Side-chain substitutions in a minibinder against a protein-tyrosine-phosphatase

The target was a protein-tyrosine-phosphatase from Pseudomonadota.

Target sequence: MIHEVRPNLWIGSLQGASEALQKPHSSFTHAVSCIEICPRLRQGIVQLHIPVSDNPDESLLAHFQTVCEFINQAHQKQGKVIVHCEQGISRSAALIAAHLIQHEDMNVKQALLAVYSAKPAAKVNPWFVRDLVDWHQHHVLNS

Starting binder sequence: MKFVLLLDDDGKLVEVPYEEVKENKEKYRDNLPVMVSVGPKDEDEALKKNEQEEIDEFKKELGI

The two are predicted to dock like this:
């Protein structure tokens, strides 16, 4: 229920993330939880809570920069990051795609295909794809 | 009328009539489908619930 998208960068459902973090000697150090109510994960995990629901009235755009900084800081410390939502299909995929856009200079199509290659069941909802297009535009203008 | 929301090679969202994609499959082969819509108003609750099934069927029918 979890998939590696990049070295030390994983996507998962809430259940998959919870199971992976609870294993003895789990190497995960950081979690991004994109879900309405912050879940209780393993003690000692560095956790970022993004309180966004999976519906058309929500937006992730205002959170992309914070998530990207969190992932980058974790990787600078050789940390292992799980990005999850409830089902690991849309919200978590959108957040990882936003990171790939900033960190690897991908456009939206490239970033989504990289996530979908790692997790074929992933599907970013159209309103989050629109957020990613706006994010890429900001990245291009600030490059 | 049905239309498709696609991501092109530049990462831009483009809205294309379904029939144009169907009739010009090679032109859109490398585009990534995001949404399929039916009619002039796509806020119908039933259509929103079936969007992924329509995208999957669309990909299968058009080979993309």
């Amino acid at each position: 229920m979890i998939h590696e998208v990049r070295p030390n960068l994983w996507i998962g459902s809430l259940q998959g993330a919870s199971e992976a973090l609870q294993k003895p000697h789990s190497s995960f150090t950081h979690a991004v939880s994109c879900i309405e109510i912050c879940p209780r994960l393993r003690q000692g995990i560095v956790q970022l809570h993004i309180p966004v629901s999976d519906n058309p009235d929500e937006s992730l755009l205002a959170h992309f920069q914070t998530v990207c900084e969190f992932i980058n800081q974790a990787h600078q410390k050789q940390g292992k990051v799980i990005v999850h939502c409830e089902q690991g299909i849309s919200r978590s995929a959108a957040l990882i795609a936003a990171h790939l856009i900033q960190h690897e200079d991908m456009n939206v199509k490239q970033a989504l295909l990289a996530v979908y290659s790692a997790k074929p069941a992933a599907k970013v909802n159209p309103w989050f794809v629109r957020d990613l297009v706006d994010w890429h535009q900001h990245h291009v203008l600030n490059s | 009328m049905k239309f498709v929301l696609l991501l092109d090679d530049d990462g831009k969202l483009v809205e294309v009539p379904y029939e144009e994609v169907k009739e010009n499959k090679e032109k859109y082969r490398d585009n990534l489908p995001v949404m399929v819509s039916v009619g002039p108003k796509d806020e119908d609750e039933a259509l929103k619930k079936n969007e992924q099934e329509e995208i999957d069927e669309f990909k299968k029918e058009l080979g993309i």

All structures and binding effects described here were predicted by computation, and none was measured in a laboratory.

Trial 1. Introducing Leu13Gln into the binder greatly decreased its predicted affinity for the target. Leu13, on the binder's second strand, had rested against the target's Arg130 and Val133, whereas the glutamine variant could not be placed reliably on the target. A polar amide was probably a poor partner for valine and the aliphatic stem of arginine. The starting design remained the template, meaning the best design so far, on which each variant was built.

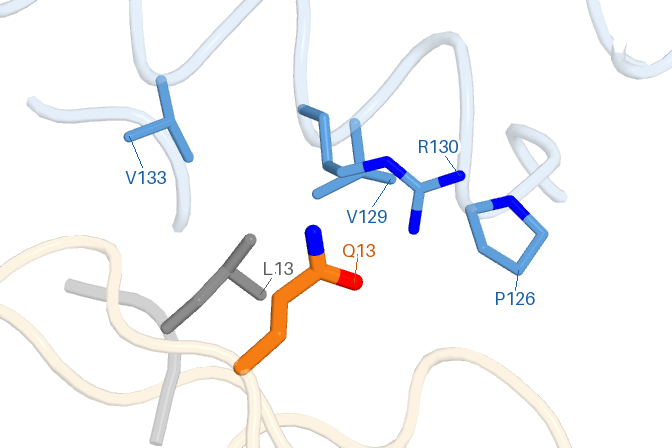
Leu13Gln, with the old side chain in gray, the new one in orange and target residues Pro126, Val129, Arg130 and Val133 in blue. Dashes in these pictures mark polar contacts in a single prediction; the text goes by what most predictions agree on, which may be fewer bonds.

Trial 2. In comparison to the template, the binder carrying Met35Ile showed a gain in predicted affinity. Met35, in a loop, had lain against the target's Pro126; isoleucine made no lasting contact, and the binder shifted. Binder Val34 now met target Leu113 and Tyr116, and binder Val36 reached Pro126. Meanwhile binder Asp30 lost a backbone hydrogen bond to target Lys109, and binder Leu32 left target Lys109 and Leu112. The branched side chain may have helped indirectly, by repositioning the neighboring valines. Met35Ile was carried forward.

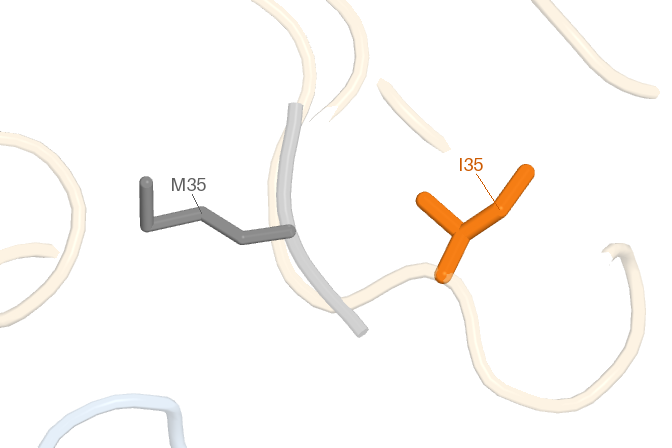
Met35Ile, with the old binder laid onto the new pose and no target residue near enough to draw.

Trial 3. Val38Asp against the template gave a large advantage in predicted binding to the template. Val38, on the binder's third strand, had no persistent contact with the target, yet the variant had no dependable bound arrangement. Direct contacts did not explain this, although aspartate, charged and poorly suited to strands, may have disturbed the fold.

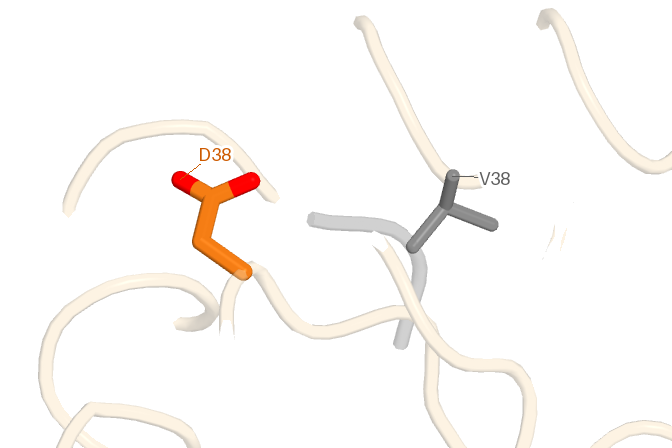
Val38Asp laid onto the earlier design's pose, with no target residue near enough to draw.

Trial 4. Gln52Tyr was likely a setback for predicted binding. Gln52, in the binder's fourth helix, had leaned on the target's Lys123, while tyrosine only grazed target Trp127. The contacts that binder Val34 and Val36 had gained in trial 2 disappeared, and those of Asp30 and Leu32 returned. The ring thus seemed to undo the earlier shift while offering little in exchange, and it was not kept.

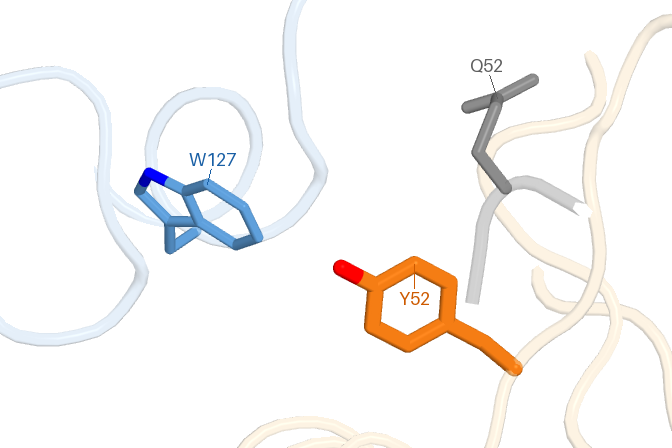
Gln52Tyr beside target Trp127, with the old binder laid onto the new pose.

Trial 5. Introducing Leu5Trp into the binder increased its predicted affinity. Neither residue at this first-strand position engaged the target consistently, and the only contact to change was that between binder Gln52 and target Lys123, which was lost. The interface therefore did not account for the gain; better packing within the binder was one possibility. Leu5Trp joined Met35Ile in the template.

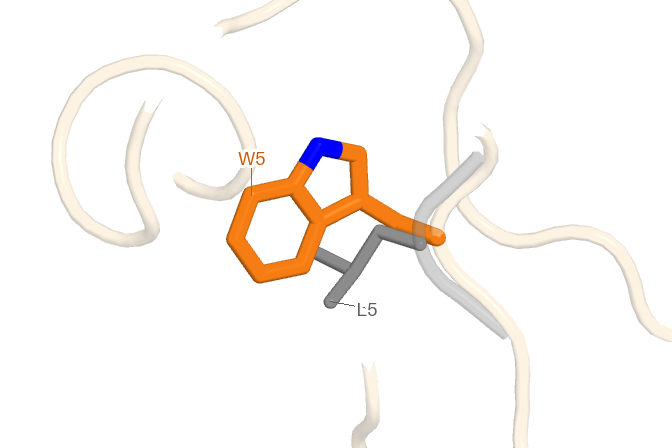
Leu5Trp, with no target residue near enough to draw.

Trial 6. Compared with the template, the binder carrying Leu47Tyr showed a large loss of predicted affinity. Leu47, in the third helix, had sat against the target's Pro126 and Arg130 and shared a hydrogen bond, backbone to backbone, with target Trp127. Tyrosine retained only the Arg130 contact. Its longer, rigid side chain probably kept the two main chains apart, and leucine stayed.

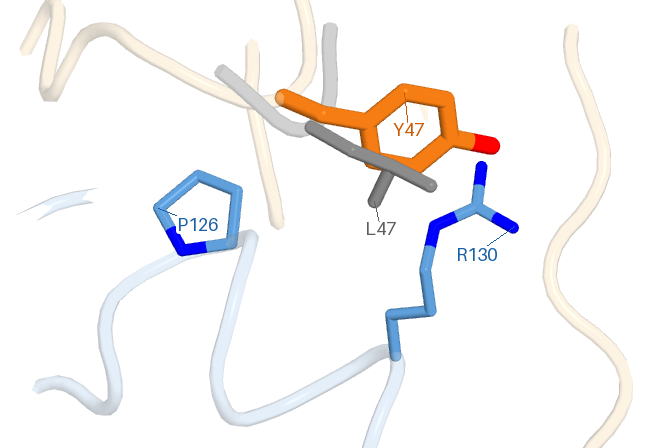
Leu47Tyr with target Pro126 and Arg130.

Trial 7. Between Leu7Trp and the template, predicted binding heavily favored the template. Leu7, on the binder's first strand, had nestled among the target's Val108, Lys109 and Val129, but no reliable complex emerged with tryptophan. Since both side chains are hydrophobic, the result suggested that this patch also selected for size and shape.

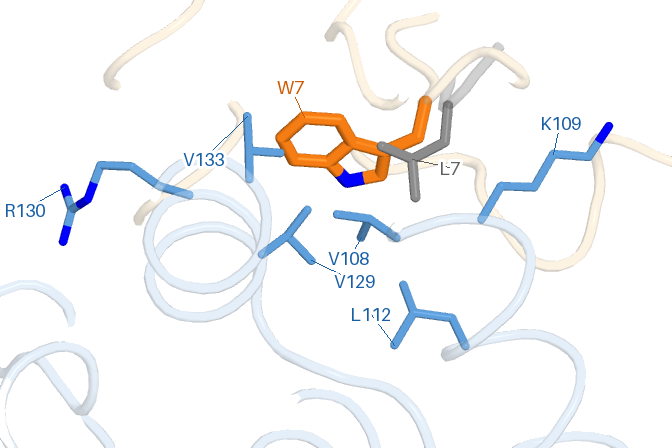
Leu7Trp laid onto the earlier design's pose, with target Val108, Lys109, Leu112, Val129, Arg130 and Val133.

Trial 8. Leu7Lys was likely a severe setback for modelled binding. Without the leucine that had fitted against target Val108, Lys109 and Val129, the binder's position was again uncertain. Lysine would have brought a positive charge beside two valines and another lysine, presumably at a cost in both desolvation and repulsion. The template kept Leu7.

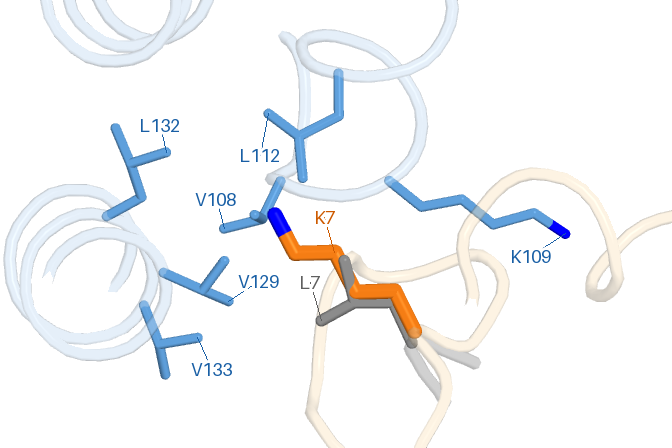
Leu7Lys laid onto the earlier design's pose, with target Val108, Lys109, Leu112, Val129, Leu132 and Val133.

Trial 9. Introducing Leu47Gln into the binder sharply decreased its computed affinity. Glutamine preserved none of leucine's contacts with target Pro126, Trp127 and Arg130. Binder Asn50 also lost its hydrogen bond to target Asn125, although binder Gln52 returned to target Lys123. Together with the tyrosine result, this implied that position 47 needed a compact, nonpolar side chain. The substitution was dropped.

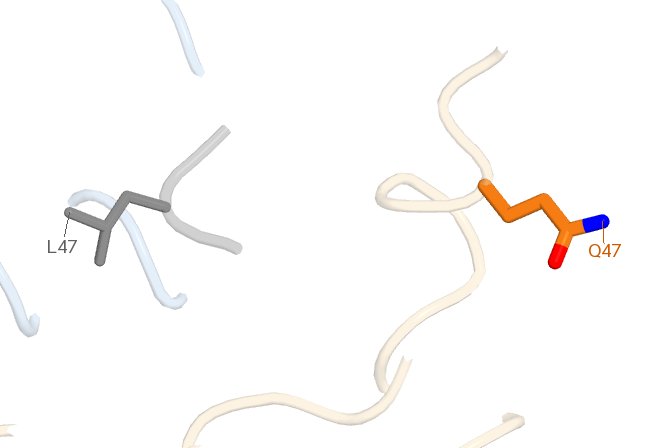
Leu47Gln, with the old binder laid onto the new pose and no target residue near enough to draw.

Trial 10. In comparison to the template, which now contained Trp5, the binder carrying Val38Asp again showed a large loss of predicted affinity. As before, the valine had no stable target contact and the variant could not be positioned with confidence. The repetition was consistent with a structural role for Val38, which was retained.

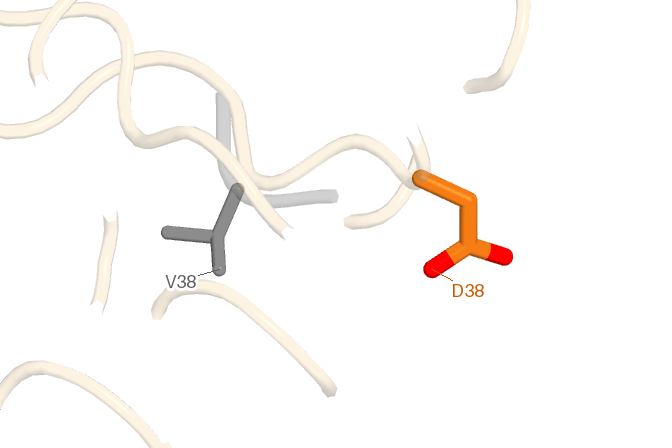
Val38Asp overlaid on the earlier design's pose, with no target residue within drawing distance.

Trial 11. Asp10Glu/Pro33Ile/Asn50Tyr against the template gave the advantage in predicted binding to the template. All three positions lay in binder loops. Glu10, like aspartate, only brushed target Asn107 and His136, and Ile33 kept proline's contact with target Leu113. Asn50 had hydrogen-bonded to target Asn125 and rested on Trp127; tyrosine lacked that bond but spread across target Lys123, Asn125, Pro126 and Trp127. Binder Ser37 also reached Pro126. Losing the bond or proline's rigidity may have outweighed the wider contact, but no single substitution could be blamed.

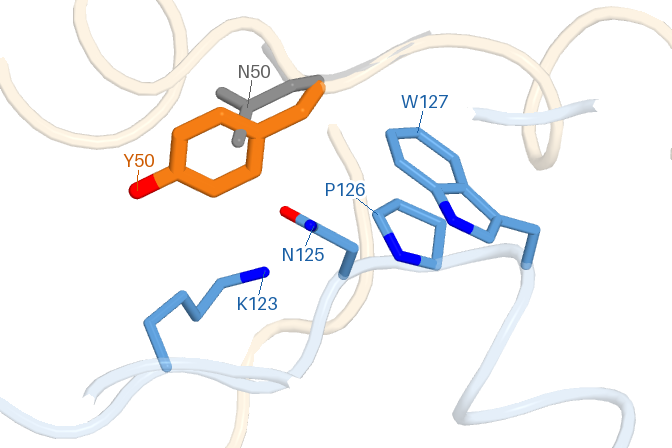
Asn50Tyr with target Lys123, Asn125, Pro126 and Trp127.

Trial 12. Asp10Glu/Glu43Ile/Asn50Tyr was likely a major setback for predicted binding. Glu10 remained peripheral. In the third helix, Glu43 had held no steady contact, and isoleucine merely skimmed target Arg130. Tyr50 lay on target Pro126 and Trp127 without the hydrogen bond to Asn125. Binder Val34 moved from target Leu113 and Tyr116 to Pro126 and Val129, binder Leu7 lost Val129, and binder Leu32 regained target Leu112. This rearrangement, or the removal of a negative charge near Arg130, may have been responsible. The template was unchanged.

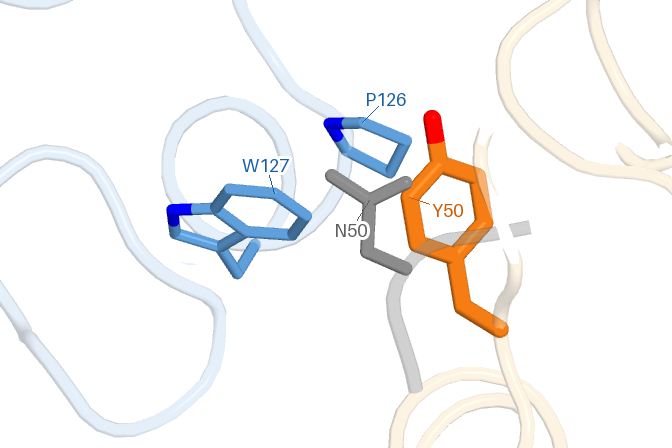
Asn50Tyr with target Pro126 and Trp127, the old binder laid onto the new pose.

Trial 13. Introducing Asp8Leu into the binder decreased its predicted affinity. Asp8, on the first strand, had lightly touched the target's Lys109. Leucine found no regular partner, though binder Gln52 recovered its contact with target Lys123. Even a loosely placed carboxylate may have contributed some attraction to Lys109, which leucine could not supply. Asp8 was kept.

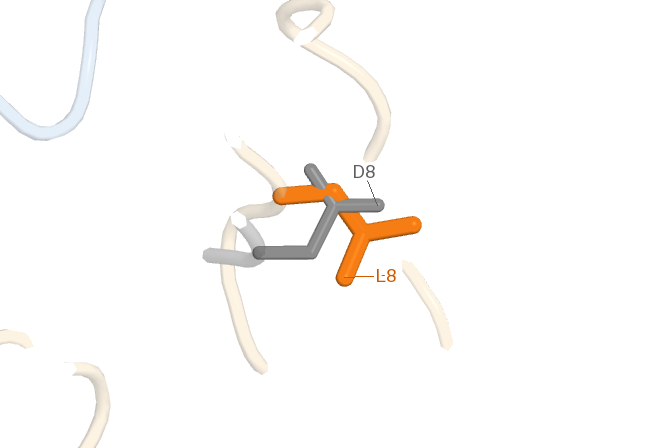
Asp8Leu, with no target residue near enough to draw.

Trial 14. Compared with the template, the binder carrying Leu7His showed a steep loss of predicted affinity. Leucine's fit against target Val108, Lys109 and Val129 gave way to an ill-defined complex. A polar ring had now fared like a bulky ring and a charged chain, suggesting that the site preferred a medium-sized aliphatic group. Leu7 again remained.

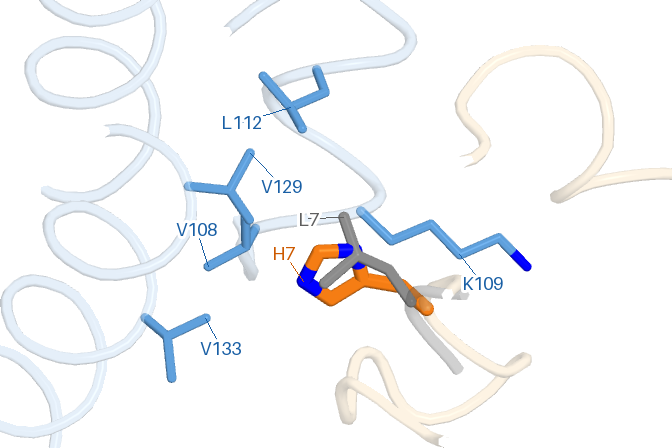
Leu7His laid onto the earlier design's pose, with target Val108, Lys109, Leu112, Val129 and Val133.

Trial 15. Between Ile35Met/Lys49Ser/Ile64Val and the template, the predicted advantage lay strongly with the template. Among these loop residues, the restored Met35 returned to target Pro126, Ser49 lost lysine's faint contacts with target Pro126 and Trp127, and position 64 stayed unengaged. Binder Leu32 gained target Leu112 and Leu113, but binder Val34 traded Leu113 and Tyr116 for Pro126, and binder Leu7 lost target Val129. The losses at Val34 and Leu7 echoed trial 12. Reversing Met35Ile was a plausible cause, though inseparable here from the other substitutions.

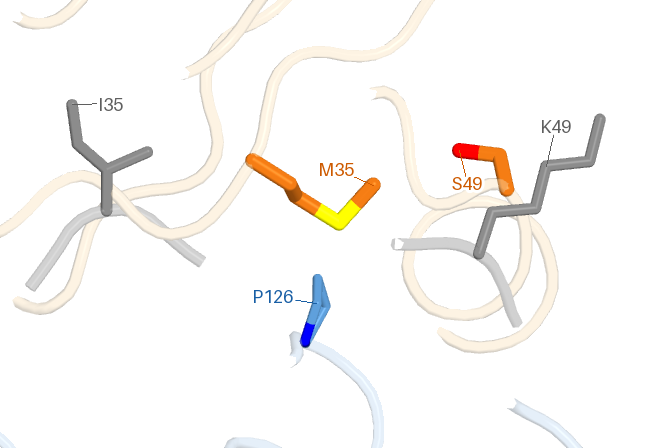
Ile35Met and Lys49Ser with target Pro126, the old binder laid onto the new pose.

Trial 16. Asp10Glu/Asn50Tyr/Ile64Val was likely an improvement in predicted binding. Glu10 still only grazed target Asn107 and His136, and the terminal Val64, like isoleucine, had no steady partner. This time Tyr50 preserved the hydrogen bond to target Asn125 while covering Pro126 and Trp127. Binder Lys48 gained target Pro56, although binder Leu47 lost its main-chain bond to Trp127. Combining aromatic packing with the polar bond may have helped, but Asp10Glu/Asn50Tyr had also appeared in two poorer variants, so the credit belonged to the set. All three substitutions were kept.

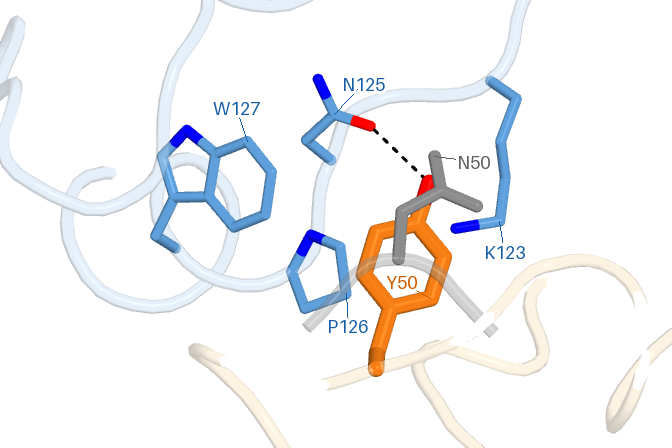
Asn50Tyr among target Lys123, Asn125, Pro126 and Trp127.

The best design overall carried Leu5Trp/Asp10Glu/Met35Ile/Asn50Tyr/Ile64Val. Its predicted binding was far better than that of the starting design, and its interface was modelled with confidence.

Final binder sequence: MKFVWLLDDEGKLVEVPYEEVKENKEKYRDNLPVIVSVGPKDEDEALKKYEQEEIDEFKKELGV

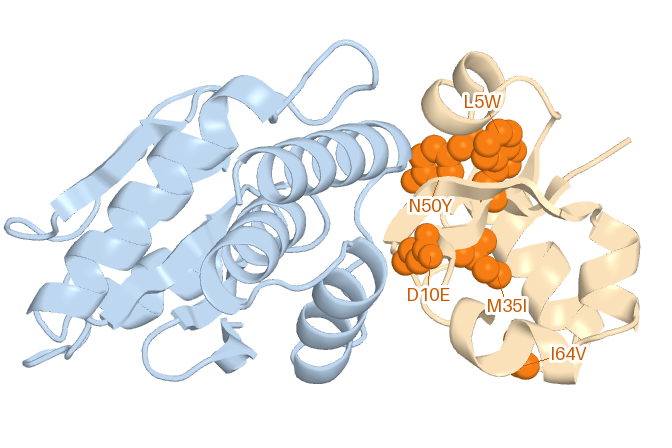
The whole final complex, with the target in pale blue, the binder in pale orange and side chains that differ from the start as orange spheres.

The predictions favored a binder that met this largely helical site with compact aliphatic side chains. In the final model, binder Leu7 lay against target Val108, Lys109 and Val129, and binder Leu47 against target Pro126. Binder Pro33 and Val34 covered target Leu113, with Val34 also reaching target Tyr116. Binder Val36 rested on target Pro126 and Val129 and made a backbone hydrogen bond to Lys123.

Around this core, the favored design paired acidic side chains with the target's basic ones. Binder Asp9 formed a salt bridge with target Lys109 and a backbone hydrogen bond to Asn107, while binder Glu43 formed a salt bridge with target Arg130. Binder Lys48 added packing against target Pro56. Tyrosine at binder position 50, lying over target Pro126 and Trp127, was favored only in the combination where it also hydrogen-bonded to Asn125. Without much direct contact, binder Trp5, Ile35 and Val38 appeared to provide support.

The predictions disfavored aromatic or polar replacements for the binder's Leu7 and Leu47, glutamine at 13, aspartate at 38, leucine at 8 and tyrosine at 52. They also went against every variant that drew binder Val34 away from the target's Leu113 and Tyr116, even when new contacts formed elsewhere.